# Side-chain requirements of a minibinder against the sarcosine oxidase gamma subunit

The surface covered by the binder, on the gamma subunit of sarcosine oxidase from Actinomycetes, consisted mainly of two helices, one near each end of the target chain, and their adjoining loops. The binder was a three-helix protein of 92 residues.

Target sequence: MAEQLTRTHPLETWSTAFEGLPDGLRITPEPFVAMVDVRVGAGGPAAVRGTRLPTVPNTWTPTADGRLVWLGPDEWLLTSTGTAPEALEAEVRQELRPAGGTAVDVSAQRIVVRISGPRARDVLVTGCSVDLHPRSFPPGSSAQTTLGQAGVVLLALAPDDFAVLVRSSFAGYLATWLLDASLEHTVPTDARP

Starting binder: MSLERKIERAEWILELMEKQAKVLIEFIKEIEEKGGEMTEEQKKKLKENFEIAEQITKIYELQLLRIYYQLKYGEEKGEEEYQKKRREFFDS

The two are predicted to dock like this:
Amino acid sequence: MAEQLTRTHPLETWSTAFEGLPDGLRITPEPFVAMVDVRVGAGGPAAVRGTRLPTVPNTWTPTADGRLVWLGPDEWLLTSTGTAPEALEAEVRQELRPAGGTAVDVSAQRIVVRISGPRARDVLVTGCSVDLHPRSFPPGSSAQTTLGQAGVVLLALAPDDFAVLVRSSFAGYLATWLLDASLEHTVPTDARP
Amino acid sequence: MSLERKIERAEWILELMEKQAKVLIEFIKEIEEKGGEMTEEQKKKLKENFEIAEQITKIYELQLLRIYYQLKYGEEKGEEEYQKKRREFFDS
């Protein structure tokens, strides 16, 4: 039975607020995404699920149905939209077993919010210490940083397209912060007389 | 920002508040349609939905308050008073 990836009622309330923002900015809480913390030491496999582990610090790479994010010299976060958390963990653990390493389901620890549009960087920069200029933070970049008071993993997906991974306990704070920052930096263009 | 632009912004914020209120009303109607008696899970979800709606409404109210303070105290002092209120919201 395929696991249903659905939004809870609290996320629907936030989605309506974000949908009211002007066209230059789109904020979308992503539905459930399976996440596995992967640890592989020296001499371990160079790839997981057919995707090479990124070894350049502060990068991520796409997988067939998710993302593989560098978190440290021997640690990555693997996400999947199409595989249930238990199955993803078991598959990766099996793959790592011959060489050693660990795979742990951390799906409950974080949620993902997508932020895109010409105003996306303007909003993010108001609460982030990372230089988000495309020259410094191009697509494929990742950063473990903060947005306001929330610790996040920030991914550059495209020049005006970002994913923010935030611990579930800070999801409400981040949504609140994003809405406030968005209202401050956007106005409806279609409201012109 | 001109008075005309402040009015337009206030009208936009009020529209956002209305949309948010409609979402909460629809959630309550869904509970009523299921017989009106709530399980403990439904009570917890209702409380969570109201808490989120309260947070969203406070953000919109802060934006309206910003406009009010700018009109009442002038742009510079109005912004100072607004930032005090915003800090209180995010520090609580």

Nothing was measured in the laboratory; every structure and every effect was computed. Each design was made from, and compared with, the best one so far, termed the baseline.

## 1. Phe89Thr and Asp91His

The first design examined Phe89Thr and Asp91His in binder helix 3, where Phe89 packed on target Thr176 and Asp91 grazed Gln149. Predicted binding was essentially unaffected, and neither was kept. Thr89 made no steady contact, while His91 still grazed Gln149. New polar contacts from binder Tyr82 and Arg86 to target Glu184 may have offset the lost packing.

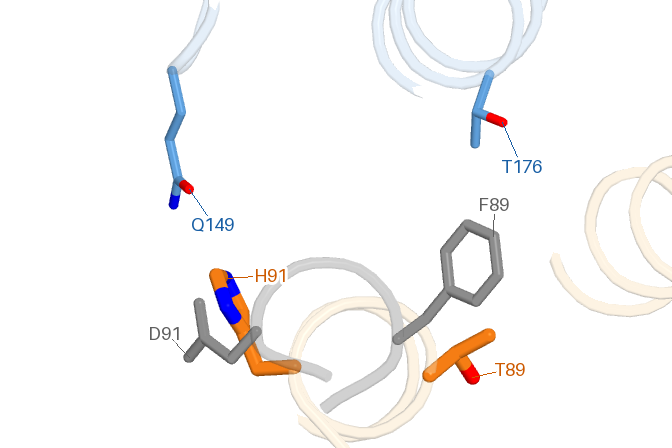
Phe89Thr and Asp91His near target Gln149 and Thr176, with old side chains gray, new ones orange and target residues blue. Dashes in these pictures mark polar contacts in a single prediction; the description keeps to bonds found in a majority of the models.

## 2. Glu8Asn

Glu8, in binder helix 1, only brushed target Ala191. Modelling Glu8Asn suggested unchanged binding, and the baseline stood. Asn8 brushed Thr189 instead, so the charge at this peripheral position probably mattered little.

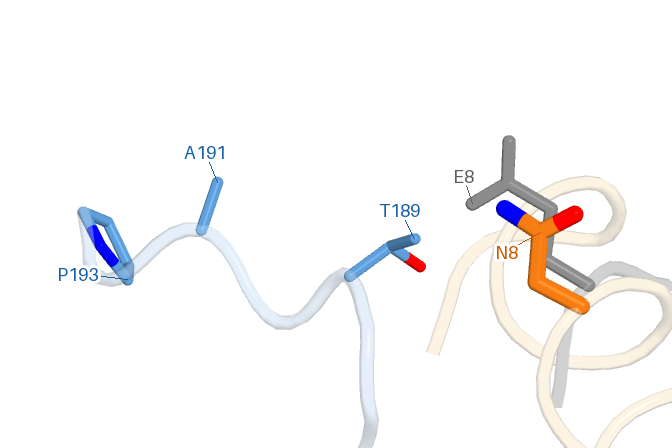
Glu8Asn beside target Thr189, Ala191 and Pro193.

## 3. Ile13Met

Ile13, also in helix 1, made marginal contact with target Leu183. The binder with Ile13Met was expected to bind about as avidly as the baseline, which was retained. The longer methionine packed on Leu183, apparently without net benefit.

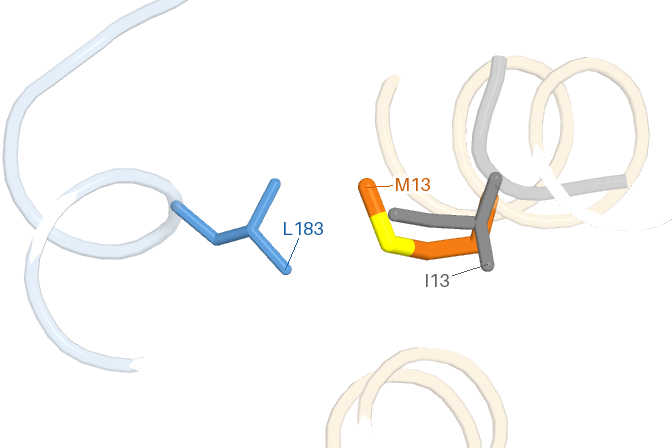
Ile13Met beside target Leu183.

## 4. Ile59Leu

Ile59Leu altered a helix 2 residue that packed on target Thr176, Leu179 and Asp180. Predicted binding was enhanced, and this design became the baseline. Leu59 packed on Thr176 and Asp180 only, so added contacts did not explain the gain. Leucine, unbranched at its beta carbon, may have suited the helix better.

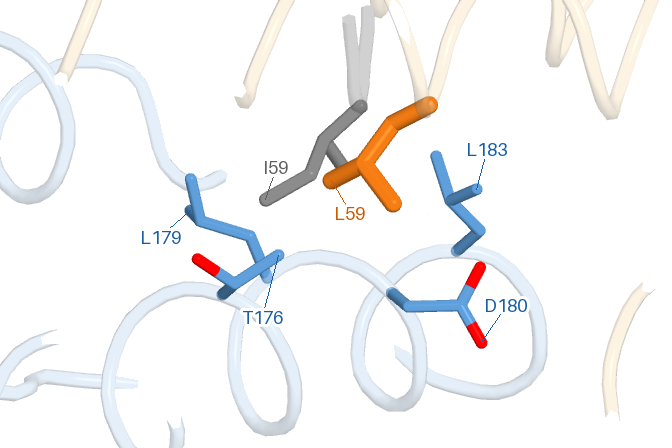
Ile59Leu among target Thr176, Leu179, Asp180 and Leu183.

## 5. Ile13Met and Phe90Asn

In this baseline, binder Ile13 packed on target Leu183, while Phe90 of helix 3 lay against Tyr173, Thr176, Trp177 and Asp180, its backbone hydrogen-bonding to Tyr173. Modelling Ile13Met with Phe90Asn suggested far poorer binding, and both were discarded. Met13 kept its contact, but Asn90 merely grazed Gln149. Since Ile13Met alone had been neutral earlier, losing the aromatic ring was the likelier cause.

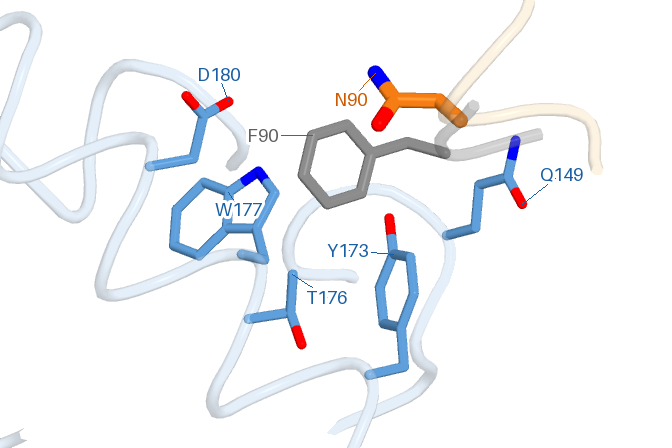
Phe90Asn with target Gln149, Tyr173, Thr176, Trp177 and Asp180.

## 6. Leu16Val and Gln20His

In binder helix 1, Leu16 rested on target Gly20 and Gln20 skimmed Thr16. With Leu16Val and Gln20His, the binder was expected to bind less avidly, and the baseline stood. Val16 packed on Ala17 and His20 on Trp14, in a shifted pose that separated binder Phe90 from target Tyr173. Either mutation could have disturbed the fit.

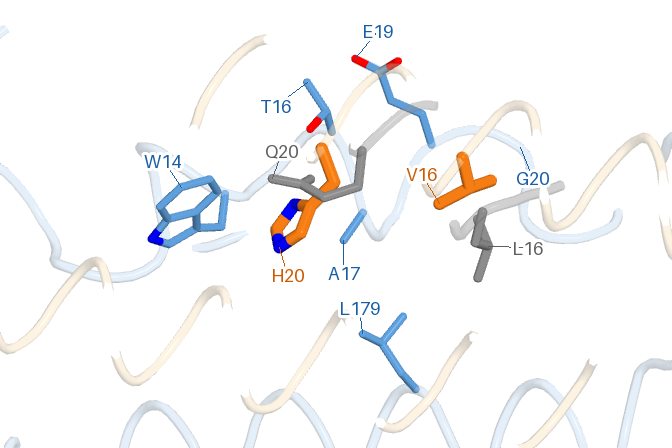
Leu16Val and Gln20His near target Trp14, Thr16, Ala17 and Gly20.

## 7. Glu41Ser and Arg86Ile

This design combined Glu41Ser and Arg86Ile. Binder Glu41, in helix 2, had no steady target contact, whereas Arg86, in helix 3, formed a salt bridge with Asp180. Predicted binding was diminished, and the pair was dropped. Ser41 grazed target Glu3, and Ile86 scarcely reached Asp180. The lost charge pairing was a plausible cause, although it was not tested alone.

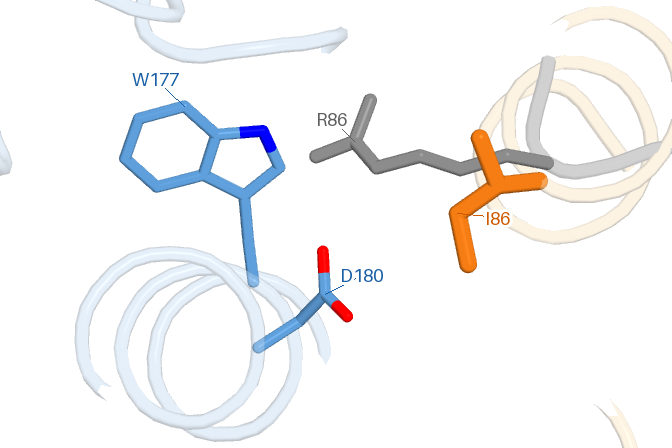
Arg86Ile beside target Trp177 and Asp180.

## 8. Asn49Val and Phe90Met

Asn49, in binder helix 2, lightly touched target Thr13, and Phe90 occupied its site by Tyr173 and Trp177. Modelling Asn49Val with Phe90Met suggested much poorer binding, so neither was kept. Val49 packed on Thr13; Met90 retained Thr176, Trp177 and Asp180 but lost both the packing and the hydrogen bond with Tyr173. A flexible chain may have substituted poorly for a flat ring, though Val49 could have contributed.

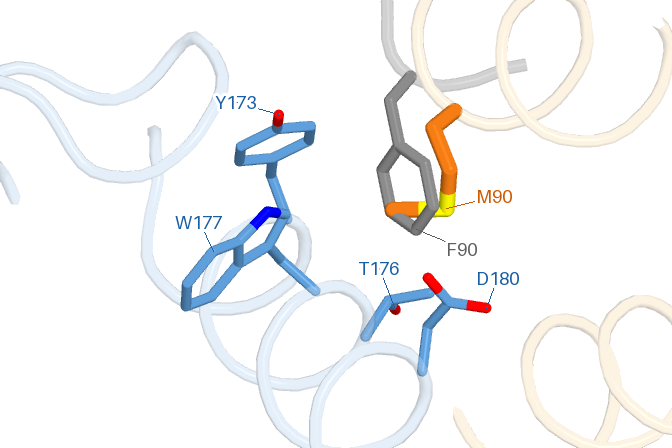
Phe90Met against target Tyr173, Thr176, Trp177 and Asp180.

## 9. Leu16Phe and Phe89Leu

Binder Leu16 and Phe89 packed on target Gly20 and Thr176, respectively. The design with Leu16Phe and Phe89Leu was expected to bind far less avidly and was set aside. Phe16 covered Ala17 and Gly20, Leu89 lacked steady contact, and the pose shifted, taking binder Phe90 off Tyr173 and Thr176. Because the first design had tolerated losing Phe89, extra bulk at position 16 was the stronger suspect.

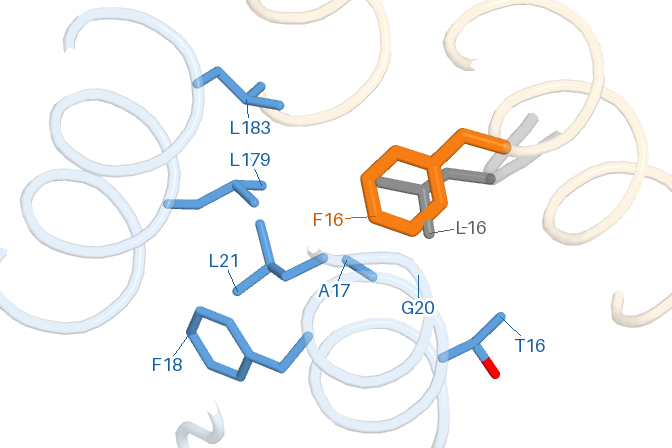
Leu16Phe near target Ala17, Gly20 and Leu183, with the old binder laid onto the new pose.

## 10. Lys19Arg

Lys19Arg changed a helix 1 residue that skimmed target Thr16 and Gly20. Predicted binding was diminished, leaving the baseline in place. Arg19 skimmed the same residues and Glu19, without forming a salt bridge. These faint contacts did not explain the decline.

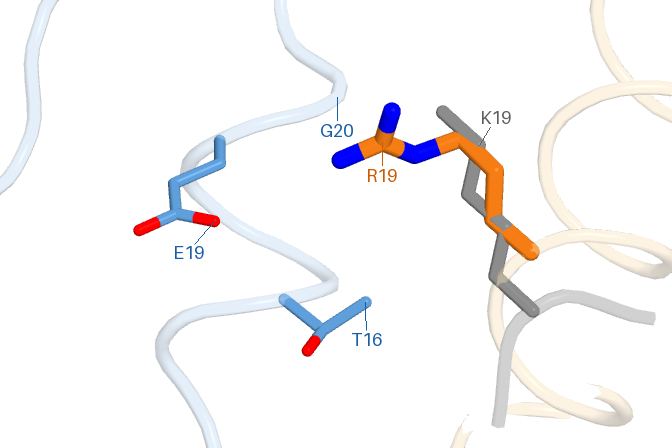
Lys19Arg near target Thr16, Glu19 and Gly20.

## 11. Val23Lys and Gln63Glu

Val23 of binder helix 1 packed on target Thr16, and Gln63 of helix 2 on Leu183. Modelling Val23Lys with Gln63Glu suggested poorer binding, and both were rejected. Lys23 hydrogen-bonded to Thr16, Glu63 had no steady contact, and helix 1 changed several packing partners. A negative charge near target Asp180 and Glu184 may have been unfavorable, but the two effects were not separated.

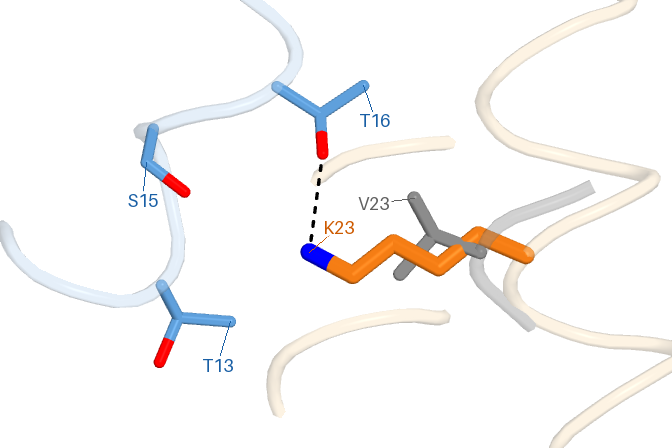
Val23Lys near target Thr13, Ser15 and Thr16.

## 12. Trp12Leu and Gln55Val

Trp12, in binder helix 1, packed on target Leu21, Pro22 and Leu183 and hydrogen-bonded to the Gly20 backbone; Gln55, in helix 2, only grazed Trp14 and Thr176. With Trp12Leu and Gln55Val, the binder was expected to bind more avidly, and it became the baseline. Leu12 retained Pro22 and Leu183, Val55 packed on Trp14 and Thr176, and binder Arg9 gained a salt bridge and a backbone hydrogen bond with target Asp180. Compact nonpolar side chains perhaps seated the helices better, although neither mutation could be credited individually.

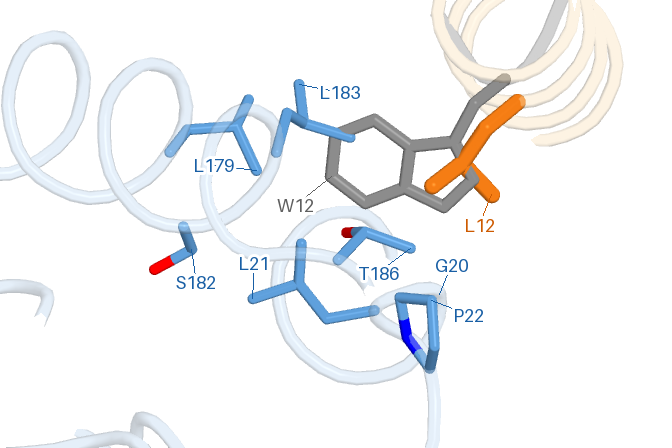
Trp12Leu among target Gly20, Leu21, Pro22 and Leu183.

## 13. Val23Leu and Phe90Val

Val23Leu and Phe90Val were examined together. Binder Val23 lay on target Thr16, and Phe90 on Tyr173, Thr176, Trp177 and Asp180. Predicted binding was diminished, and neither was adopted. Leu23 preserved its contact, whereas Val90 reached only Trp177, probably being too small to cover the site.

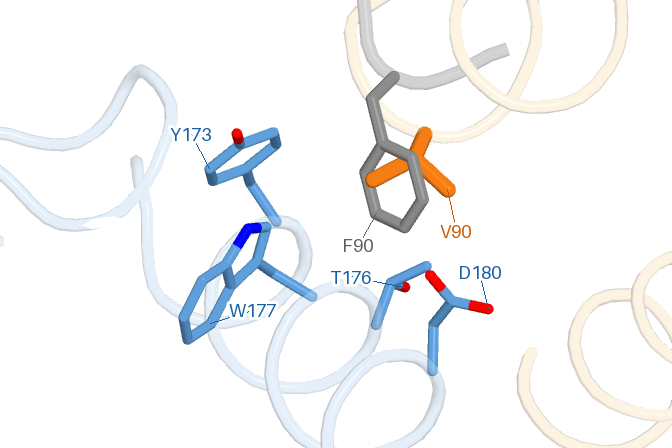
Phe90Val against target Tyr173, Thr176, Trp177 and Asp180.

## 14. Arg9His

Arg9, in binder helix 1, formed salt bridges with target Asp180 and Glu184, hydrogen-bonded to the backbones of Asp180 and Leu183, and packed on Leu183 and Glu184. Modelling Arg9His suggested far poorer binding, so arginine stayed. His9 kept only the Leu183 hydrogen bond and the Glu184 packing. Shorter and mostly uncharged, histidine presumably could not engage both carboxylates.

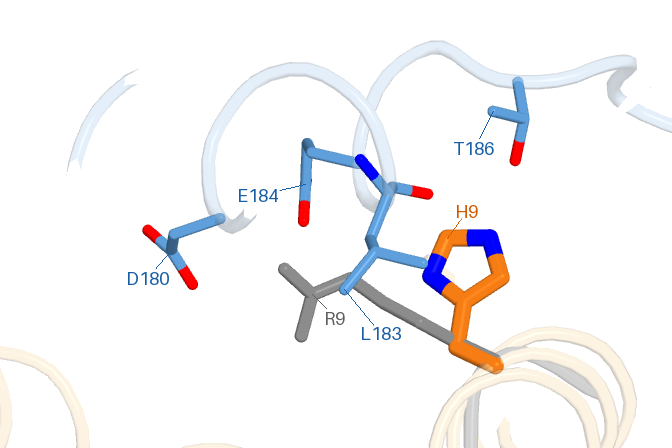
Arg9His with target Asp180, Leu183, Glu184 and Thr186.

## 15. Lys19Arg

Lys19Arg was revisited on the baseline containing Leu12 and Val55, where binder Lys19 still skimmed target Thr16 and Gly20. This variant was expected to bind about as avidly as the baseline and was not kept. Arg19 now packed on both residues, hydrogen-bonded to the Thr16 backbone and formed a salt bridge with target Glu19. The cost of desolvating and ordering exposed charges may have cancelled these gains.

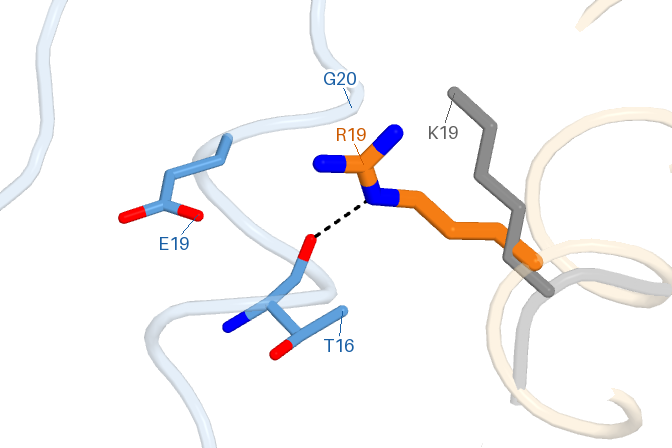
Lys19Arg with target Thr16, Glu19 and Gly20.

## The best design and the preferences of the target

Design 12, carrying Trp12Leu, Gln55Val and Ile59Leu, was the best overall. Its modelled interface was confident, and its predicted binding far better than that of the starting binder.

Final binder: MSLERKIERAELILELMEKQAKVLIEFIKEIEEKGGEMTEEQKKKLKENFEIAEVITKLYELQLLRIYYQLKYGEEKGEEEYQKKRREFFDS

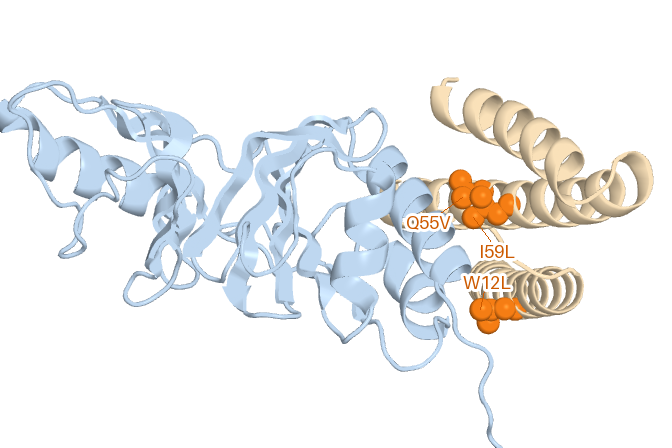
The final complex, with the target pale blue, the binder pale orange and side chains differing from the start as orange spheres.

The predictions favored long, positive side chains facing target Asp180 and Glu184: binder Arg9 most clearly, supported by Arg86 and the unmutated Arg66. They also favored an aromatic ring at binder position 90, against target Tyr173 and Trp177; every design replacing it fared worse, though each carried a second mutation. Between these sites and across the first target helix, modest aliphatic residues were preferred: binder Leu12 on Pro22 and Leu183, Leu16 on Gly20, Val55 on Trp14 and Thr176, and Leu59 on Leu179 and Asp180.

On this computed evidence, a binder should avoid losing the positive charges at 9 and 86 or the ring at 90 and, more tentatively, resizing position 16 or placing an acid at 63. Extra contacts at positions 13 and 19 brought no predicted advantage.